# Reading the interface of a minibinder, swap by swap

The starting design is a 63-residue helical minibinder that rests its third and fourth helices against a carboxypeptidase regulatory-like domain-containing protein from Aquimarina. All structures and binding effects here are computed predictions, not measurements.

Target sequence: MRSLLLLLFVATFLVSCKSQQKGEALSGNEDIEAITEDELLTGKVLGKRKKKMEYVAVKLVVDENTCMKAYTDKDGLYDFLINPSKLKADSYFEFVYKGYVKKQIPYSEIAENGTITLSTKGDVVTTTDYRLFYEAIRSCKDEL

Starting design: DERERRFVEGIARLMMEDPEKAFGIIKFAIKRGVSGQVLLKILRELKRKGQPRLVKIAIDAMQ

In silico complex, binder last:
């Protein structure tokens, strides 16, 4: 009887102390960031009339020799698993789809969960150049 | 694919309820050749559910 009540009290206290210890409560966000430096960057691509754009080829140019790739899904969503410490000041994204103008955005200007809208007003990417780009970025990394 | 969506949602829900069991399933799926895109969709679903801690833990477990 006494041991069961003691175990319940200790278990409740340990759970509170372990998961919400004063240090964690005071610096909880720091514990999250200390697990890994890698982050998931998510975004969305829309086209004409706010159409969700599937199969948009997205290239992250890290530097002269290093790139990453993603392709948008049926909801127009793309993801990159990024280690921010490995990115350069001049790293940038390229968004390519047939019939739309190629869009280039510096990494520093991309918003988390931000929406990119592609335009048809300008020098649009041909179907041939889109397919070549789509296949070419397959050689890029899935992660840094 | 509807099967993939159900898997992604199911794993994300399990991560919130029993993360160690979810990690076991994820590690088994990786060994069976599940695509990296499916794994990223699980992370996206956790992030959408407001679980930034679980996202970090899951990233670490996938490496």
């Amino acid at each position: 009887m006494r041991s069961l009540l003691l175990l319940l009290f200790v278990a409740t206290f340990l759970v509170s102390c372990k998961s919400q210890q004063k240090g964690e409560a005071l610096s909880g966000n720091e514990d999250i960031e200390a697990i890994t430096e890698d982050e998931l960057l998510t975004g969305k691509v829309l086209g004409k009339r706010k159409k969700k754009m599937e199969y948009v080829a997205v290239k992250l140019v890290v530097d002269e020799n290093t790139c990453m790739k993603a392709y948008t899904d049926k909801d127009g969503l793309y993801d990159f698993l990024i280690n921010p410490s490995k990115l350069k000041a001049d790293s940038y994204f390229e968004f390519v789809y047939k019939g739309y103008v190629k869009k280039q955005i510096p990494y520093s200007e991309i918003a988390e969960n931000g929406t990119i809208t592609l335009s048809t007003k300008g020098d649009v990417v041909t179907t041939t150049d889109y397919r070549l780009f789509y296949e070419a970025i397959r050689s890029c990394k899935d992660e840094l | 694919d509807e099967r993939e969506r159900r898997f992604v949602e199911g794993i994300a829900r399990l991560m919130m309820e029993d993360p160690e069991k979810a990690f076991g399933i994820i590690k088994f799926a990786i060994k069976r050749g599940v695509s990296g895109q499916v794994l990223l969709k699980i992370l996206r679903e956790l992030k959408r559910k407001g679980q930034p801690r679980l996202v970090k833990i899951a990233i670490d477990a996938m490496q």

On binder helix 3, Arg44 pairs with target Asp73 and Asp79, flanked by the binder's Leu40, Leu43 and Lys47. Helix 4 lies along target Ile32, Ile35, Thr36 and Asp38. Each mutant makes one swap in the incumbent, the best binder so far.

## 1. Proline 52 to isoleucine

Pro52, on helix 4, only grazes target Ile32. Is isoleucine a favourable change for binding?

No, it is predicted to be strongly unfavourable, and the starting design stays. The mutant cannot be placed reliably on the target. So faint a contact hardly explains this; proline may instead help shape the binder's backbone.

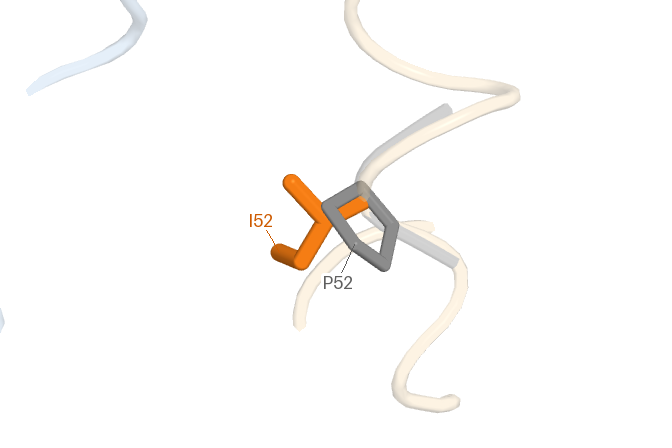
Proline 52 (gray) to isoleucine (orange), laid onto the earlier pose, with no target residue (blue in other close-ups) near enough to draw. The close-ups each come from a single predicted structure, whose polar contacts are dashed; the text counts only contacts that most of the models share.

## 2. Isoleucine 59 to leucine

Ile59, on helix 4, nestles against target Thr36, Asp38 and Leu81. Is leucine affinity-enhancing, affinity-reducing or affinity-neutral?

It is predicted to be sharply affinity-reducing and is dropped. No dependable binding arrangement emerges. The two side chains are equal in size, so the position of the branch probably matters.

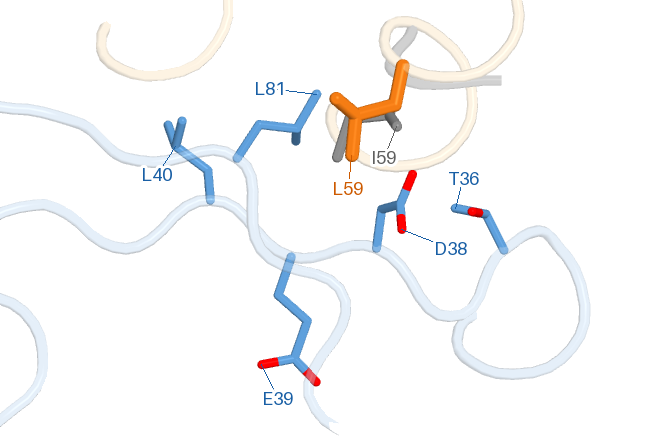
Isoleucine 59 to leucine on the earlier pose, with target Thr36, Asp38 and Leu81.

## 3. Arginine 53 to isoleucine

Arg53, on helix 4, leans on target Ile32. With isoleucine here, would the binder lose grip?

Yes, its predicted grip loosens greatly, so the incumbent stands. The mutant's placement is uncertain, suggesting that a short, branched hydrocarbon cannot replace arginine's reach and polar tip, even beside a hydrophobic partner.

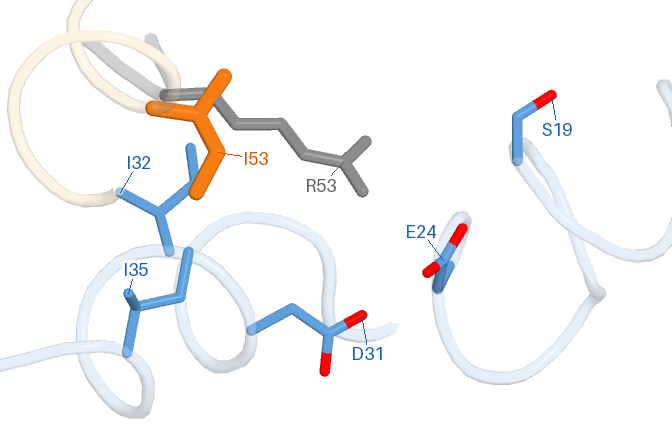
Arginine 53 to isoleucine on the earlier pose, with target Asp31, Ile32 and Ile35.

## 4. Arginine 44 to histidine

Arg44 lies against target Thr42, Leu77 and Asp79, forming salt bridges with Asp73 and Asp79. Could histidine be called a favourable change?

No, it is computed to be highly unfavourable, and arginine stays. No convincing complex forms. Histidine is shorter and mostly uncharged, so it probably cannot span the two aspartates.

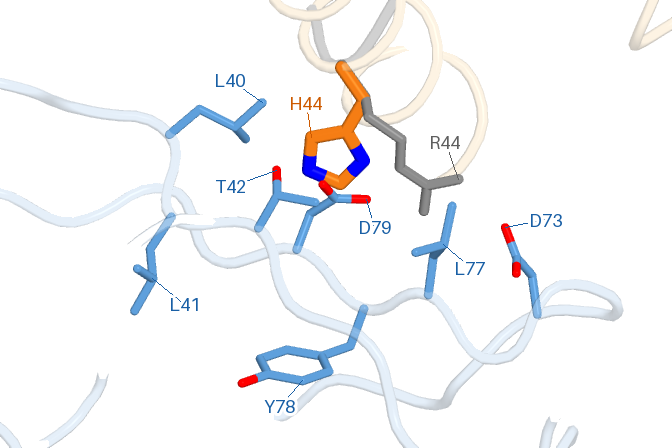
Arginine 44 to histidine on the earlier pose, with target Thr42, Asp73, Leu77 and Asp79.

## 5. Phenylalanine 28 to glutamate

Phe28, on helix 2, has no lasting contact with the target. Does glutamate enhance affinity, reduce it or leave it alone?

It enhances predicted affinity, and this mutant becomes the incumbent. Glu28 has no consistent partner in this complex either, so the contacts do not explain the gain.

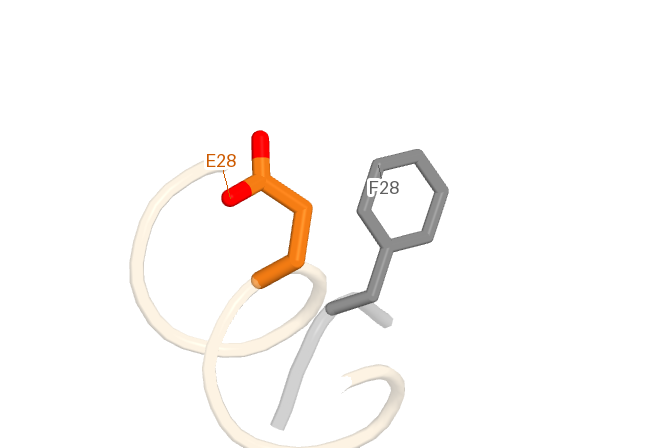
Phenylalanine 28 to glutamate, with no target residue close enough to draw.

## 6. Lysine 56 to phenylalanine

Lys56, on helix 4, touches target Ile32, Ile35 and Thr36, hydrogen-bonds to the backbone of Thr36 and Asp38, and pairs with Glu39. Would phenylalanine loosen the binder's grip?

Yes, the modelled grip is far weaker, and the swap is discarded. The mutant finds no trustworthy position. The ring could suit the target's isoleucines, but it offers neither charge nor a hydrogen-bond donor, which likely matter more.

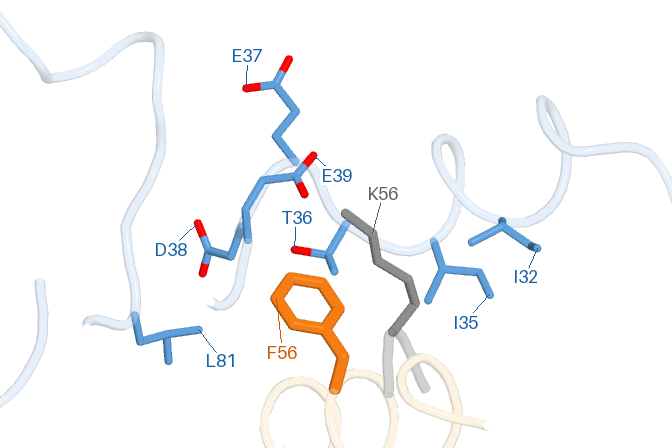
Lysine 56 to phenylalanine on the earlier pose, with target Ile32, Thr36, Asp38 and Glu39.

## 7. Lysine 47 to tyrosine

Lys47, on helix 3, hydrogen-bonds to the backbone of target Leu40 and forms a salt bridge with target Glu112. Is tyrosine favourable here?

No, the prediction is very unfavourable, and lysine remains. The docking becomes unreliable. Tyrosine can donate a hydrogen bond, but its rigid, neutral ring is probably a poor substitute for a flexible, charged arm.

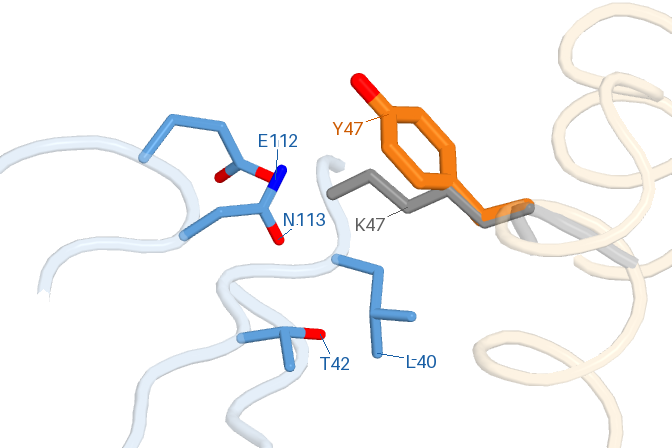
Lysine 47 to tyrosine on the earlier pose, with target Leu40, Thr42 and Glu112.

## 8. Lysine 56 to serine

Lys56 still holds the backbone of target Thr36 and Asp38 and the charge of Glu39. How would you categorise serine: affinity-enhancing, affinity-reducing or affinity-neutral?

It is computed to be severely affinity-reducing, leaving the incumbent in place. Again no clear binding mode appears. With both a small polar residue and a large aromatic one faring badly, the site seems to need lysine's length and charge.

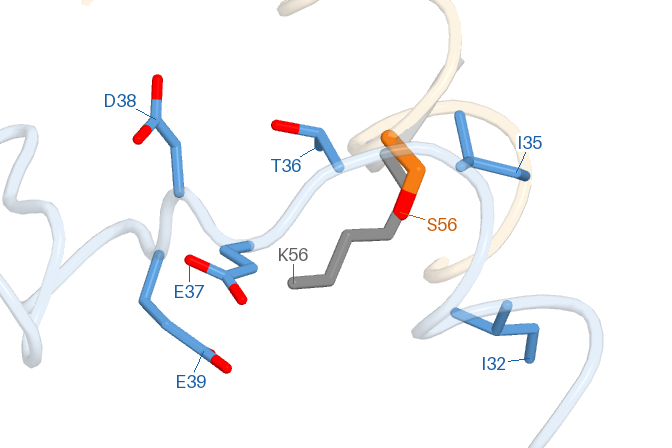
Lysine 56 to serine on the earlier pose, with target Thr36, Asp38 and Glu39.

## 9. Isoleucine 57 to leucine

Ile57, on helix 4, just brushes target Ile35. If the leucine mutant were made, would it lose grip?

Yes, its grip is expected to loosen, so isoleucine is kept. The binder moves, and Leu57 skims target Leu26 instead. Different branching may alter how the helix settles, though such light contacts are thin evidence.

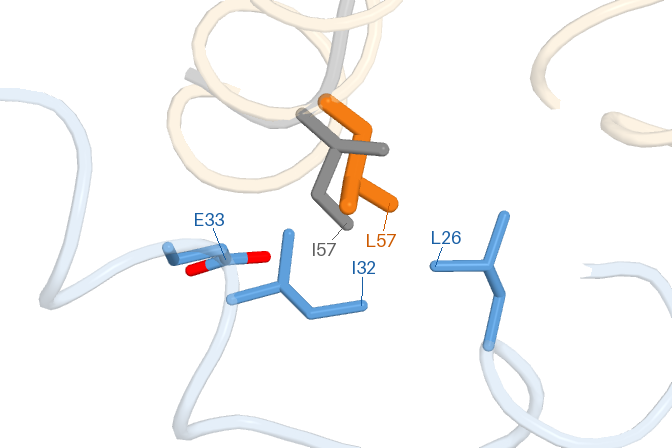
Isoleucine 57 to leucine, the old binder laid onto the new pose, with target Leu26, Ile32 and Glu33.

## 10. Leucine 40 to isoleucine

The binder's Leu40, on helix 3, sits against target Leu40, Asp79 and Leu81. Would you call isoleucine a favourable change?

No, it is predicted to be unfavourable and is set aside. The binder shifts, and Ile40 retains only target Asp79. Binder Lys47 gains a hydrogen bond to target Thr42 and binder Ile59 meets target Glu39, but binder Arg44 leaves Thr42. Branching nearer the backbone seems to cover this patch less well.

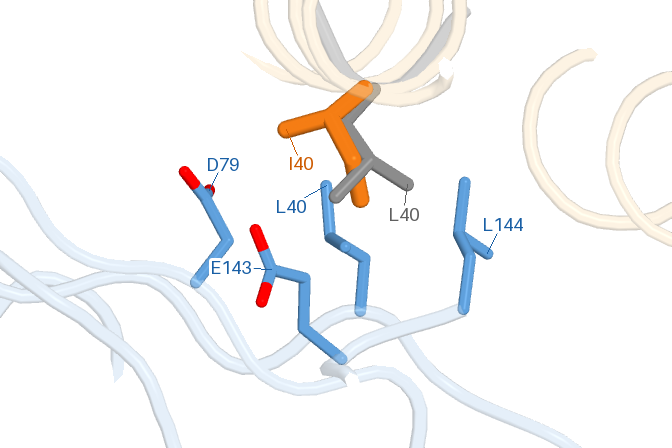
Leucine 40 to isoleucine, the old binder laid onto the new pose, with target Leu40, Asp79 and Glu143.

## 11. Leucine 43 to methionine

Leu43, on helix 3, presses against target Leu40. Does methionine raise affinity, lower it or make no difference?

It lowers predicted affinity greatly, and the incumbent holds. In the shifted complex, Met43 scarcely reaches target Leu40, and the binder's own Leu40 loses target Asp79. Leucine's compact shape probably supports this cluster better than a flexible chain does.

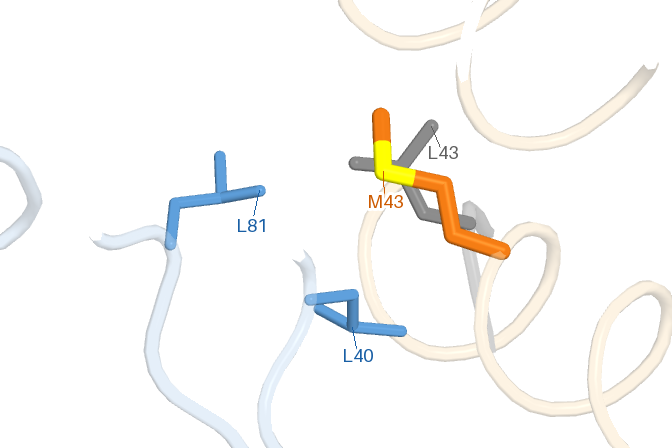
Leucine 43 to methionine, with target Leu40 and Leu81.

## 12. Glycine 36 to tyrosine

Gly36, on helix 3, makes glancing contact with target Asp142. Would tyrosine cost the binder grip?

No, its predicted grip tightens, and this mutant is the new incumbent. Tyr36 rests on target Asp142 and hydrogen-bonds to its backbone. The binder shifts, and its Arg44 gives up close packing with target Asp79 while keeping the salt bridge. The added surface and hydrogen bond plausibly outweigh that loss.

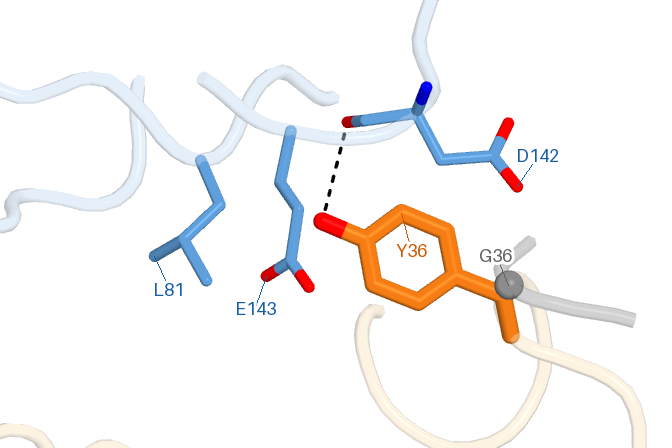
Glycine 36 to tyrosine, with target Leu81, Asp142 and Glu143.

## 13. Aspartate 18 to histidine

Asp18 lies in a binder loop with no regular target partner. Is histidine favourable for binding?

No, it is modelled as strongly unfavourable, and aspartate stays. The mutant has no well-defined place on the target. Interface contacts do not explain this; aspartate may stabilise the loop itself.

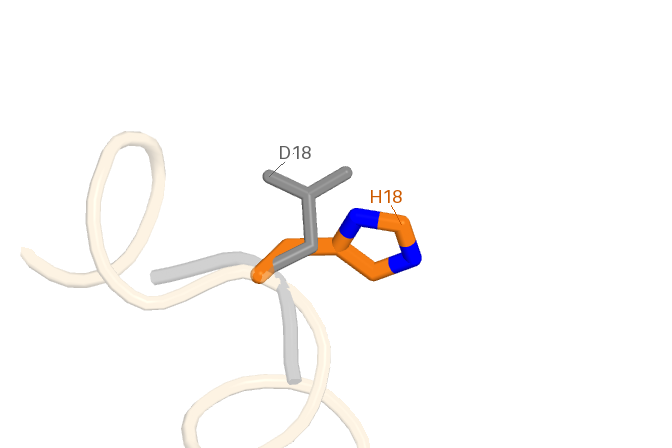
Aspartate 18 to histidine on the earlier pose, with no target residue near enough to show.

## 14. Arginine 44 to lysine

Arg44 now touches target Thr42 and Leu77 and still bridges Asp73 and Asp79. Is lysine affinity-enhancing, affinity-reducing or affinity-neutral?

It is steeply affinity-reducing in the prediction and is not kept. As with histidine, no reliable complex results. Charge alone appears insufficient: arginine's broad guanidinium group is probably what engages both aspartates at once.

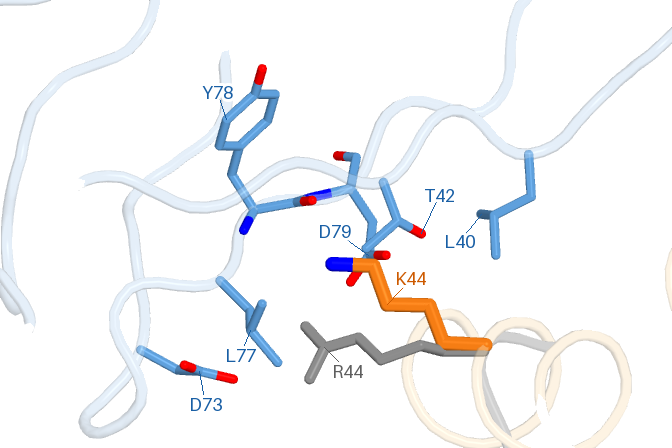
Arginine 44 to lysine on the earlier pose, with target Thr42, Asp73, Leu77 and Asp79.

## 15. Aspartate 60 to alanine

Asp60, on helix 4, touches target Ile35 in the starting design but has no stable partner in the incumbent. Would the alanine mutant lose grip?

No, its computed grip tightens greatly, and it takes over as incumbent. Ala60 only brushes target Ile35 and Thr36, but the binder resettles: its Ile57 meets target Ile32, and its Gln63 hydrogen-bonds to target Thr36. Removing a negative charge near this acidic stretch likely eases repulsion, and alanine may also steady the helix.

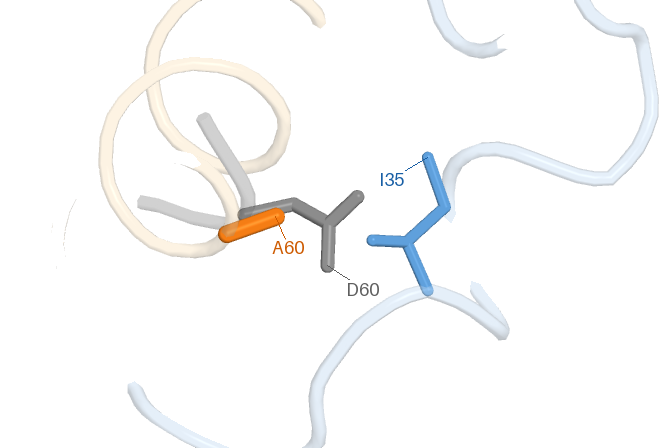
Aspartate 60 to alanine, the old binder laid onto the new pose, with target Ile35.

## 16. Lysine 21 to asparagine

Lys21, on helix 2, lightly touches target Cys17 and Lys18. Could asparagine be a favourable change?

No, it is predicted to be unfavourable, so lysine is retained. The binder moves, and Asn21 holds no persistent contact. The lost contacts are too faint to explain much, though asparagine's weaker preference for helices may contribute.

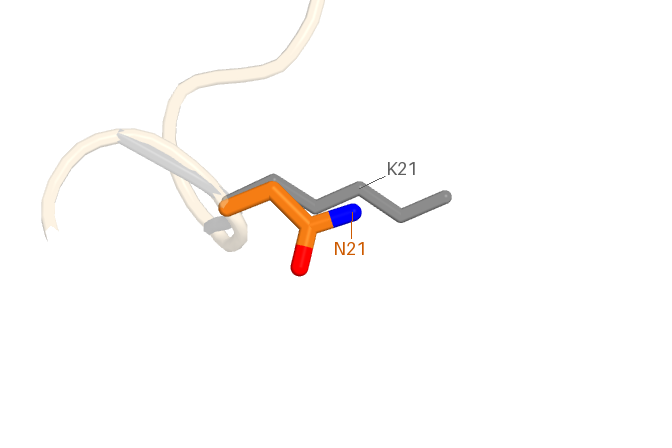
Lysine 21 to asparagine, the old binder laid onto the new pose, with no target residue close enough to draw.

## 17. Glycine 24 to glutamate

Gly24, on helix 2, grazes target Phe13. Does glutamate count as affinity-enhancing, affinity-reducing or affinity-neutral?

It is predicted to be roughly affinity-neutral, and the incumbent stays. Glu24 finds no lasting partner. As the binder shifts, its Lys56 gains a salt bridge with target Glu33 and contact with target Ile35, while its Ile57 loses target Ile32. These changes may cancel out.

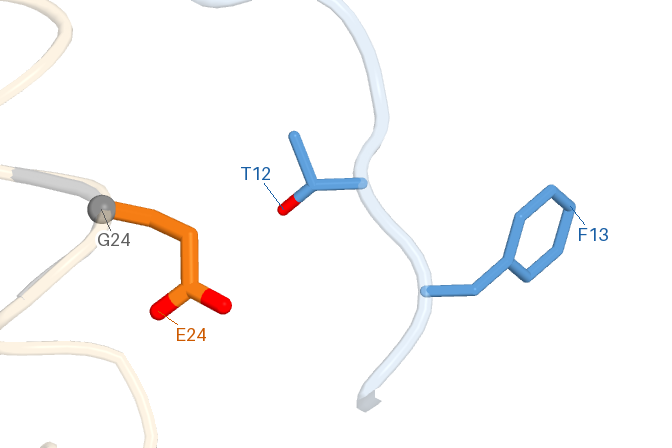
Glycine 24 to glutamate, the old binder laid onto the new pose, with target Thr12 and Phe13.

## The best design and what the target wants

The best design carries phenylalanine 28 to glutamate, glycine 36 to tyrosine and aspartate 60 to alanine. Its predicted binding is far better than the start's, and its interface is modelled with confidence.

Final design: DERERRFVEGIARLMMEDPEKAFGIIKEAIKRGVSYQVLLKILRELKRKGQPRLVKIAIAAMQ

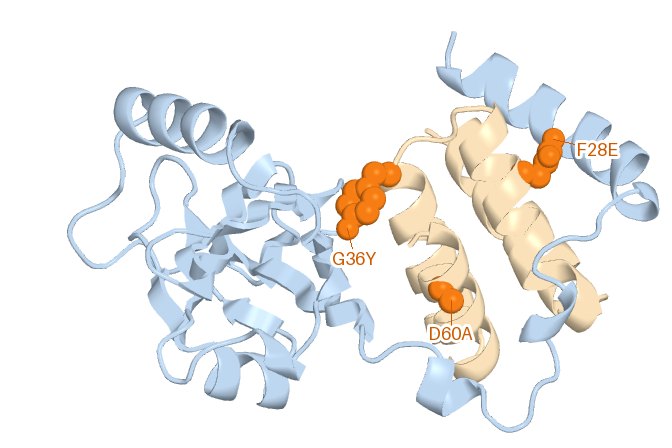
The final complex, with the target pale blue, the binder pale orange, and binder Glu28, Tyr36 and Ala60 as orange spheres.

On helix 3, the predictions favour arginine at 44 for target Asp73 and Asp79, leucines at 40 and 43 for close packing, lysine at 47 for the backbone of target Leu40, and tyrosine at 36 for target Asp142 and Glu143.

On helix 4, they favour long, positive side chains that reach the target's backbone: Arg53 bonds to target Gly28 and Asn29 in the final complex, and Lys56 to target Thr36 and Asp38. Isoleucine is preferred to leucine at 57 and 59, against target Ile32 and Leu81 respectively, and small, neutral alanine to aspartate at 60. On helix 2, they favour glutamate at 28, which ends up against target Phe13.

The predictions argue against replacing the interface's basic residues, even arginine with lysine, and against treating similar hydrophobic side chains as interchangeable. They also favour keeping the binder's Asp18, Lys21 and Pro52, however little these touch the target.